Engineer: The target is ketosteroid isomerase from Actinomycetota: MMTALTRLRDAMNRHDIDALLECFHEDYRSEQPAHPGRGFGGRDQVRTNWSAIFSGVPDFAADLVRHCQDEGEGWSEWRWTGTRRDGSLLDMAGVIIVGVRDGRISWGRLYLEPVEAPEETIDEAVQRMTGDAPGRSAPTR

The starting design is a 67-residue minibinder: SNEEIVAFLEALDRLERDFDEFMEELREAAGDDEGRREALDDLERAFNRQVGRYDREAIDKLMLNAM

Co-folded model of the target and the binder:
Amino acid sequence: MMTALTRLRDAMNRHDIDALLECFHEDYRSEQPAHPGRGFGGRDQVRTNWSAIFSGVPDFAADLVRHCQDEGEGWSEWRWTGTRRDGSLLDMAGVIIVGVRDGRISWGRLYLEPVEAPEETIDEAVQRMTGDAPGRSAPTR
Amino acid sequence: SNEEIVAFLEALDRLERDFDEFMEELREAAGDDEGRREALDDLERAFNRQVGRYDREAIDKLMLNAM
């Protein structure tokens, strides 16, 4: 069954800018709730973004890991991959929530992150995030 | 903004093209001088490493705000 999200995935994987834009309403609004200053509106920015992505990551591929969509809203989990110009792996994972109107996406809320190297343990991640100190009585602050 | 990031990526592409042309000129001038040609190869590797780092930072930001 074709949904707005499955059409979007297919357009992303074909690198088809026109098909990709047809997934969005012209009054589309983008939001990142964890980064509220990054919001934007309109399909022109979507075209500019994805034209640059396809040019800069020619092997870009999108996996729609799972999704749930009704008439007005969609919740999707994604994995986006490719090779950057320096040969390193581009690897992004996250959730995109969309509003849907007349079969087209009218708003989006993005929660994407770079995938971390698999060798980092939870203990190492906690230390990095907290800036671990030797303790309250450390002699050499 | 994404517009600023895209403009930066386009400028980076122009810089790479200009650098490639410059390197062609320098290699032509160096001729068969092995010492100068080795130095130009090192310069090219250093340039590519820095451009790659800036490109990576920009493309990652663009991806986070792609839609």
């Amino acid at each position: 069954m074709m949904t707005a999200l499955t059409r979007l995935r297919d357009a992303m994987n074909r690198h088809d800018i026109d098909a990709l834009l047809e997934c969005f309403h012209e009054d589309y609004r983008s939001e990142q709730p964890a980064h509220p200053g990054r919001g934007f509106g309109g399909r022109d920015q979507v075209r500019t973004n994805w034209s640059a992505i396809f040019s800069g990551v020619p092997d870009f591929a999108a996996d729609l890991v799972r999704h749930c969509q009704d008439e007005g809203e969609g919740w999707s989990e994604w994995r986006w991959t490719g090779t950057r110009r320096d040969g390193s792996l581009l690897d992004m994972a996250g959730v995109i929530i969309v509003g849907v109107r007349d079969g087209r996406i009218s708003w989006g809320r993005l929660y994407l992150e770079p995938v971390e190297a698999p060798e980092e343990t939870i203990d190492e991640a906690v230390q990095r995030m907290t800036g671990d100190a030797p303790g309250r009585s450390a002699p050499t602050r | 903004s994404n517009e600023e990031i895209v403009a930066f990526l386009e400028a980076l592409d122009r810089l790479e093209r200009d650098f490639d042309e410059f390197m062609e000129e320098l290699r032509e001038a160096a001729g068969d001088d092995e010492g100068r040609r080795e130095a130009l190869d090192d310069l090219e590797r250093a340039f590519n490493r820095q451009v790659g780092r800036y490109d990576r930072e920009a493309i990652d930001k663009l991806m986070l705000n792609a839609m």

How does it sit?

Analyst: All structures and binding changes here are computed predictions, not measurements. The binder's second helix and tail, from L62 to M67, nestle against a largely hydrophobic site that includes target W50, I53 and W80. Binder D13, E16 and D55 form salt bridges with target R85, and binder D60 pairs with target R84.

Engineer: What does the replacement L64→K do to the binder?

Analyst: It is expected to hurt. Leucine rests against target M92 and L112, while the lysine variant has no reliable pose. A charge probably suits that greasy patch poorly.

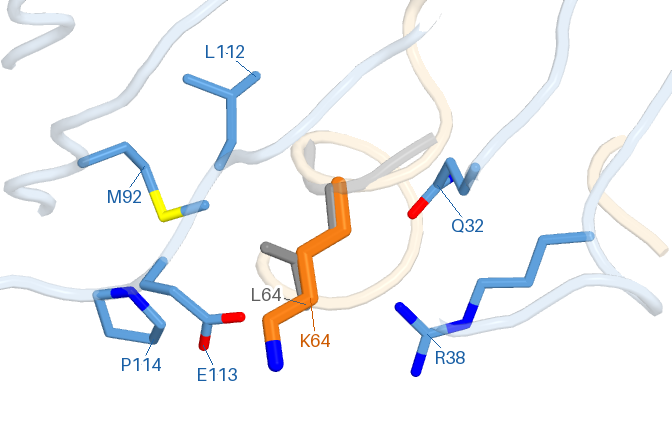
L64→K near target M92 and L112, with the old side chain gray, the new one orange and target residues blue. Only one of the repeated predictions is pictured each time, with dashes for its possible hydrogen bonds; the discussion ignores those that don't recur across predictions.

Engineer: And E3→Y + D60→E + L62→V?

Analyst: Expect that to hurt badly. Binder E3 only grazes the target, but D60 pairs with target R84, and L62 covers target N49, A52 and I53. The variant cannot be placed confidently. A longer acid or shorter hydrophobe may fit poorly, though neither is isolated.

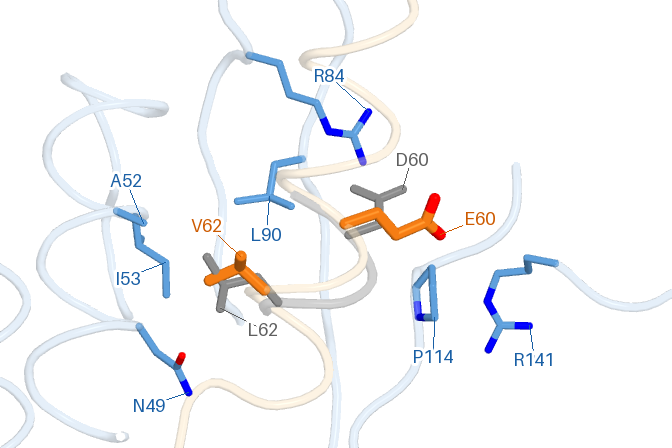
L62→V and D60→E near target N49, A52, I53 and R84.

Engineer: What about R56→M + D60→N?

Analyst: This pair is expected to hurt greatly. Neutral side chains cannot keep the salt bridges to target D86 and R84, which may be why no dependable pose emerges.

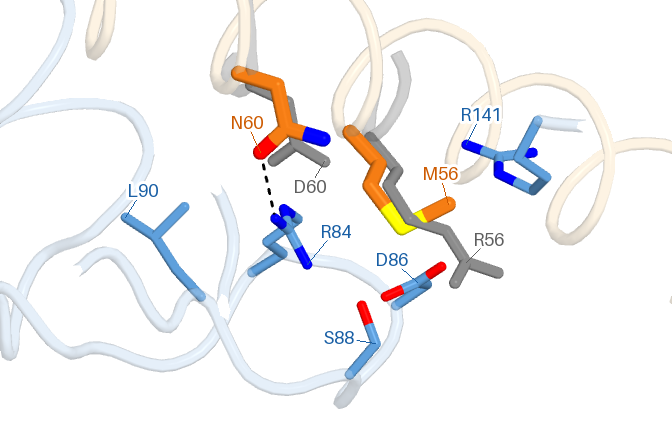
R56→M + D60→N near target R84 and D86.

Engineer: How does N2→S + M63→I fare?

Analyst: It is expected to help, and becomes the running best. Serine keeps a hydrogen bond to target N49 and adds one to Q45. Isoleucine retains methionine's hydrophobic partners and also reaches target W80. Either replacement could be responsible.

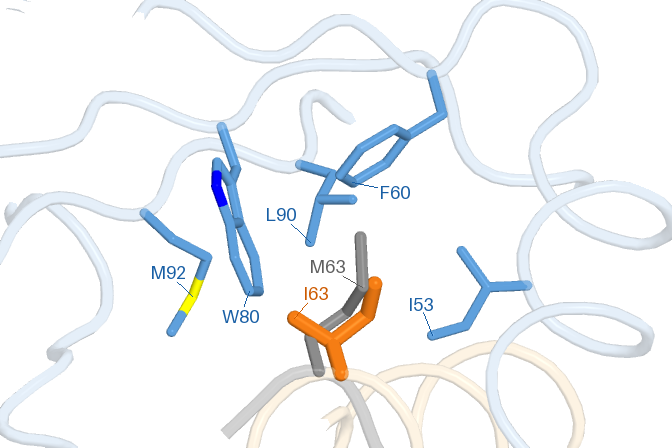
M63→I among target I53, F60, W80, L90 and M92.

Engineer: On that background, G52→A + D60→T + A66→R?

Analyst: That is expected to hurt severely. Binder G52 hardly meets the target, whereas D60 holds a salt bridge and A66 tucks against target W50 and W80. Lost charge pairing and crowding by arginine are both plausible, but there is no trustworthy pose to consult.

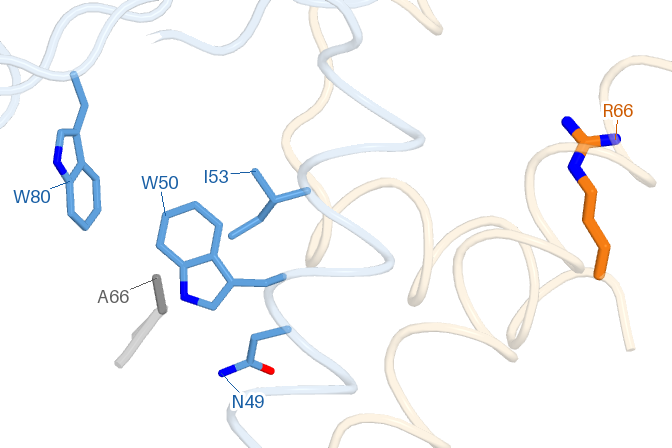
A66→R, laid onto the earlier design's pose, near target W50 and W80.

Engineer: And I63→A + L64→T?

Analyst: They are expected to hurt a great deal. Binder I63 sits in the target's hydrophobic cluster, and L64 leans on target R38. Shrinking both probably removes too much packing, and the pose becomes uncertain.

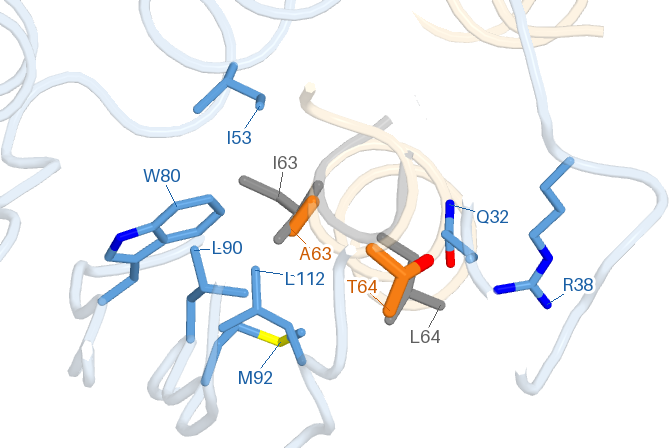
I63→A + L64→T near target R38, I53, W80 and M92.

Engineer: What does A66→T do alone?

Analyst: By itself it is expected to hurt sharply. Alanine fits against target W50 and W80, with its backbone hydrogen-bonded to W50. The variant has no convincing placement, suggesting too little room for threonine's branch.

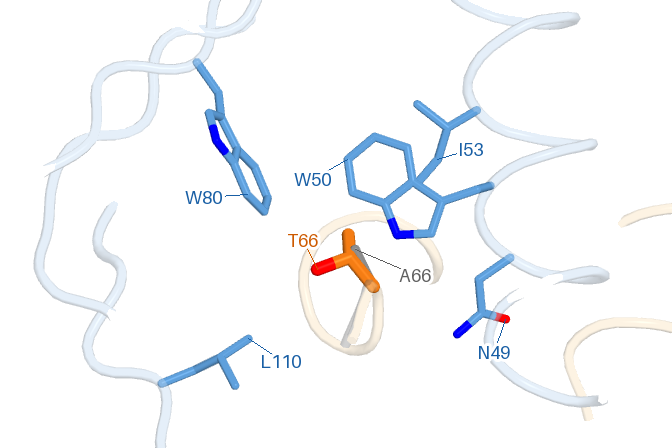
A66→T beside target W50 and W80.

Engineer: How about S2→T + L64→E?

Analyst: The combination is expected to hurt considerably. Threonine keeps serine's hydrogen bonds, and glutamate gains a salt bridge with target R38. However, neighbouring binder N65 loses its hydrogen bonds to target Q32 and the R38 backbone, which may outweigh the gain.

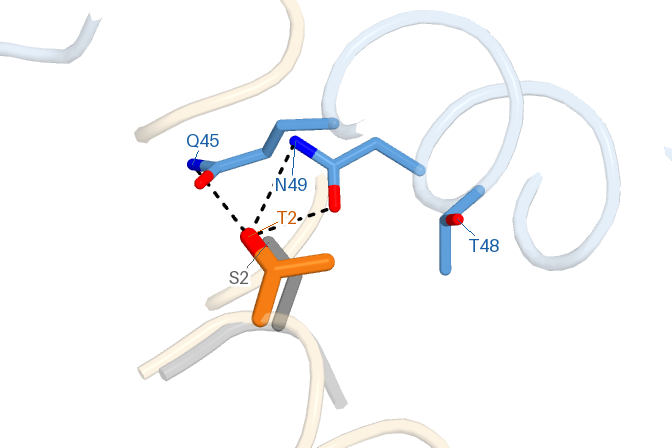
S2→T beside target Q45, T48 and N49.

Engineer: And D13→W + L62→S?

Analyst: This variant is expected to hurt. Tryptophan trades the salt bridge with target R85 for packing, and serine lacks leucine's contact with target I53. Binder S2 also loses its hydrogen bonds to the target, so the cause is unclear.

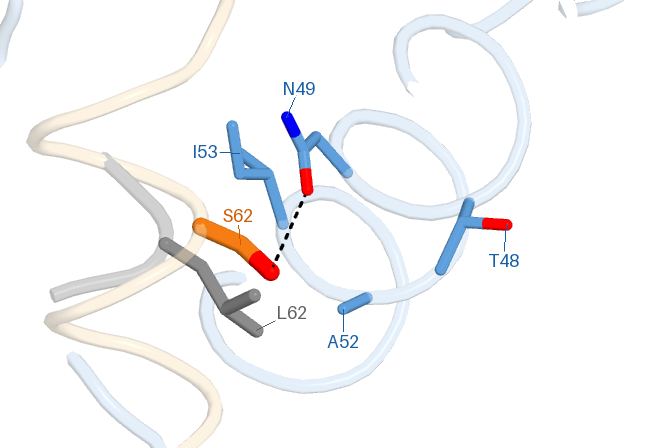
L62→S near target N49, A52 and I53.

Engineer: What of D13→L + Q50→E + E57→Q?

Analyst: Together they are expected to help, and all three join the running best. Leucine gives up the salt bridge and merely brushes target R85, while binder positions 50 and 57 have no lasting contact before or after. Binder I59 gains packing against target I53 and R84, but no single replacement can take the credit.

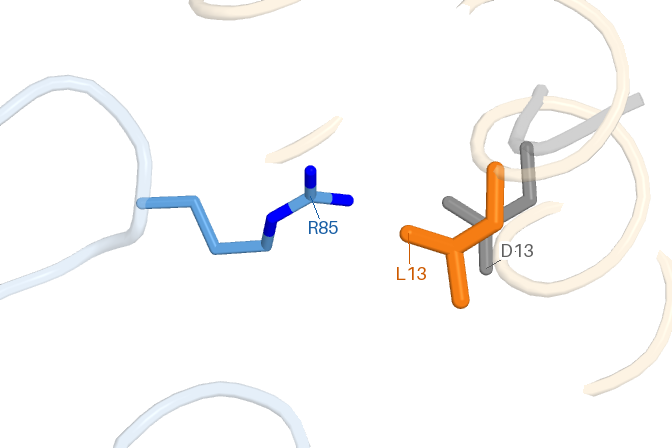
D13→L beside target R85.

Engineer: Then A66→V?

Analyst: Valine is expected to hurt heavily. Alanine's fit against target W50 and W80 gives way to an unreliable pose. Since valine is shaped like threonine but nonpolar, bulk is the likelier problem for both.

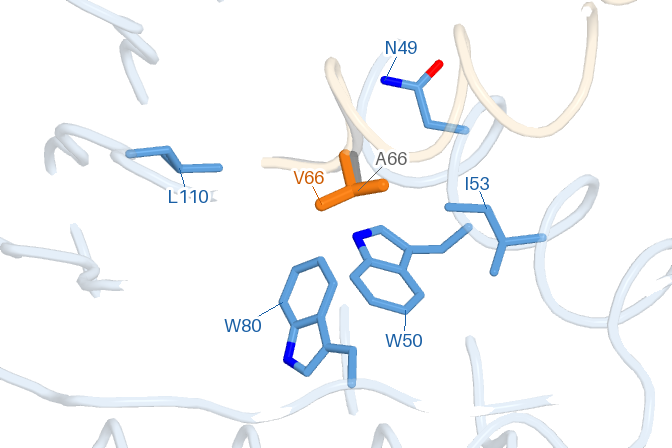
A66→V beside target W50 and W80.

Engineer: And L62→Y + A66→G?

Analyst: Expect these to hurt substantially. Tyrosine lies against target T48, N49 and A52, where leucine's contact is light. Glycine keeps the backbone bond to target W50 but loses the packing on both tryptophans. The missing methyl may matter, though tyrosine could contribute.

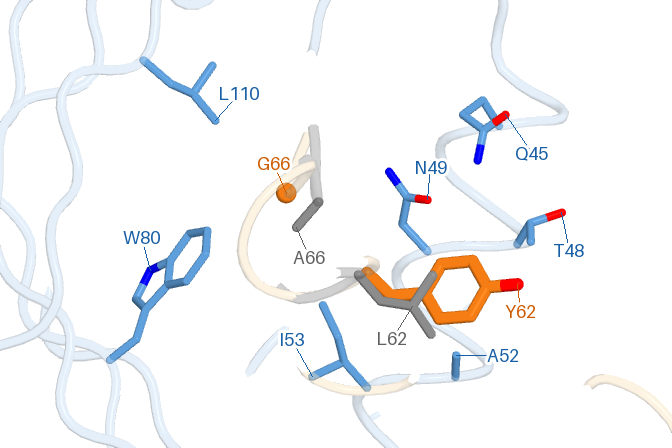
L62→Y + A66→G near target T48, N49, A52 and W80.

Engineer: What happens with K61→W + N65→G + A66→G?

Analyst: They are expected to hurt. Binder position 61 makes no steady contact either way. The glycines make backbone bonds but give up asparagine's side-chain hydrogen bonds and alanine's packing, the probable cost.

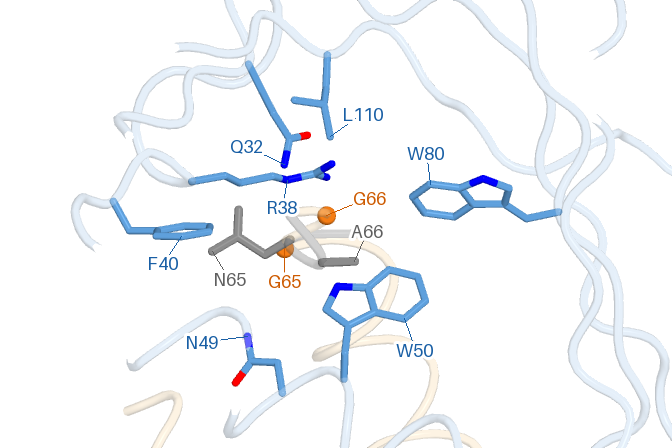
N65→G + A66→G near target Q32, R38, W50 and W80.

Engineer: How about E16→W?

Analyst: It is expected to make little difference, so the running best stays. Packing on target R85 replaces a salt bridge to it, perhaps an even trade.

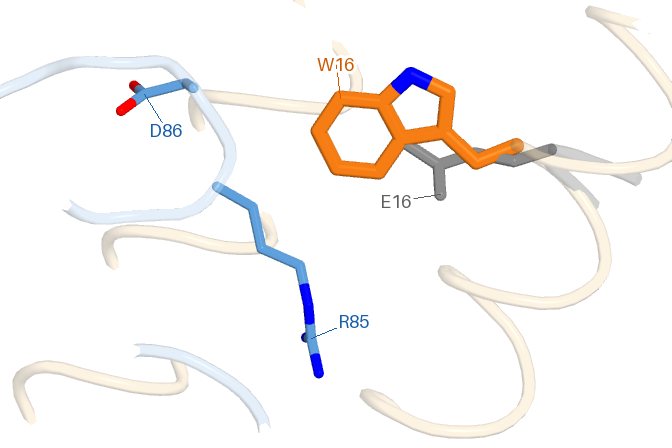
E16→W near target R85 and D86.

Engineer: And A46→S?

Analyst: This is expected to help and is carried forward. Neither side chain steadily touches the target, so direct contacts don't explain it. Elsewhere, binder L62 and N65 gain backbone bonds to target N49 and Q45, possibly reflecting a shift in seating.

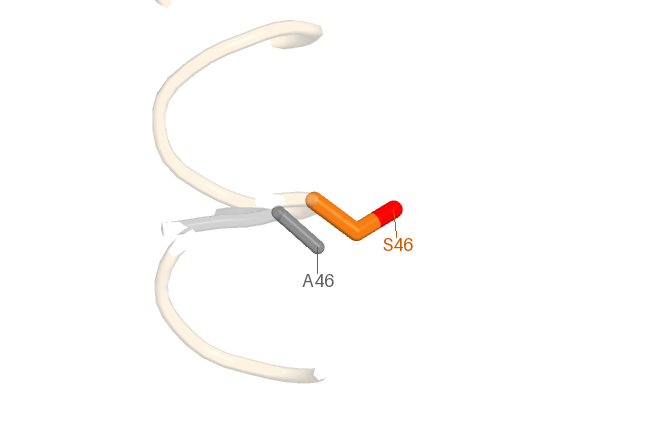
A46→S, with no target residue close enough to draw.

Engineer: With S46 in the binder, what does E16→W do?

Analyst: Here it is expected to hurt. The glutamate now has no steady partner, and tryptophan adds packing on target R85. But those new backbone bonds from binder L62 and N65 disappear, suggesting that a peripheral gain can unsettle the main site.

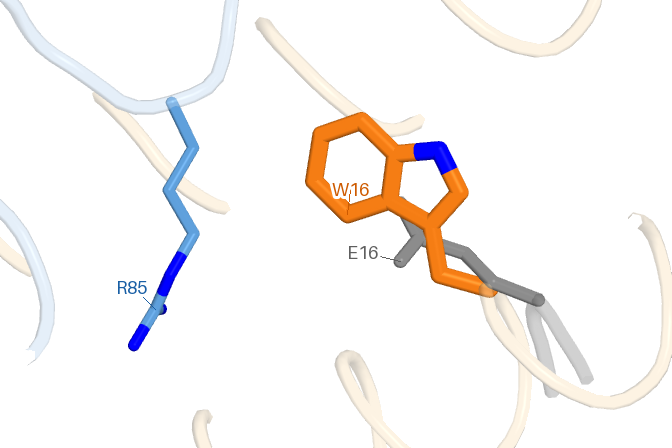
E16→W beside target R85.

Engineer: And N65→Q?

Analyst: The longer amide is expected to hurt. It still bonds to the backbone of target R38, but the bonds to target Q32 and Q45 are lost. Asparagine's shorter reach seems better matched.

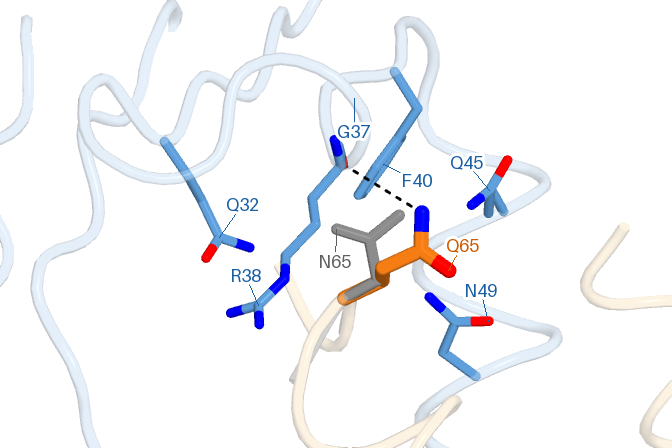
N65→Q among target Q32, R38, Q45 and N49.

Engineer: Which design is best overall?

Analyst: The one carrying N2→S + D13→L + A46→S + Q50→E + E57→Q + M63→I, which is predicted to bind far better than the start: SSEEIVAFLEALLRLERDFDEFMEELREAAGDDEGRREALDDLERSFNREVGRYDRQAIDKLILNAM

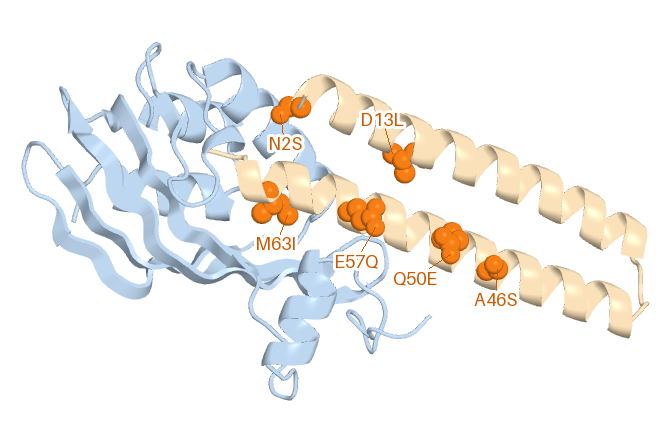
The final complex, with the target pale blue, the binder pale orange and side chains that differ from the start as orange spheres.

Engineer: What does this target want from a binder?

Analyst: The predictions favor an interface carried by binder positions 62 to 67. That means leucines at 62 and 64, isoleucine at 63 against target I53, W80 and L90, asparagine at 65 bonding to target Q32 and R38, and alanine at 66 against target W50. Binder M67 packs among target L8, F24, W80 and I96, though no variant tests it. Nearby, the predictions favor keeping binder R56 and D60 paired with target D86 and R84, on evidence from combined replacements only.

They disfavor branching or bulk at binder position 66, a longer amide at 65 and lysine at 64. Glutamate at 64, glycine at 65 or 66, tyrosine at 62 and smaller side chains at 62 to 64 also look worth avoiding, although each appears only alongside other changes.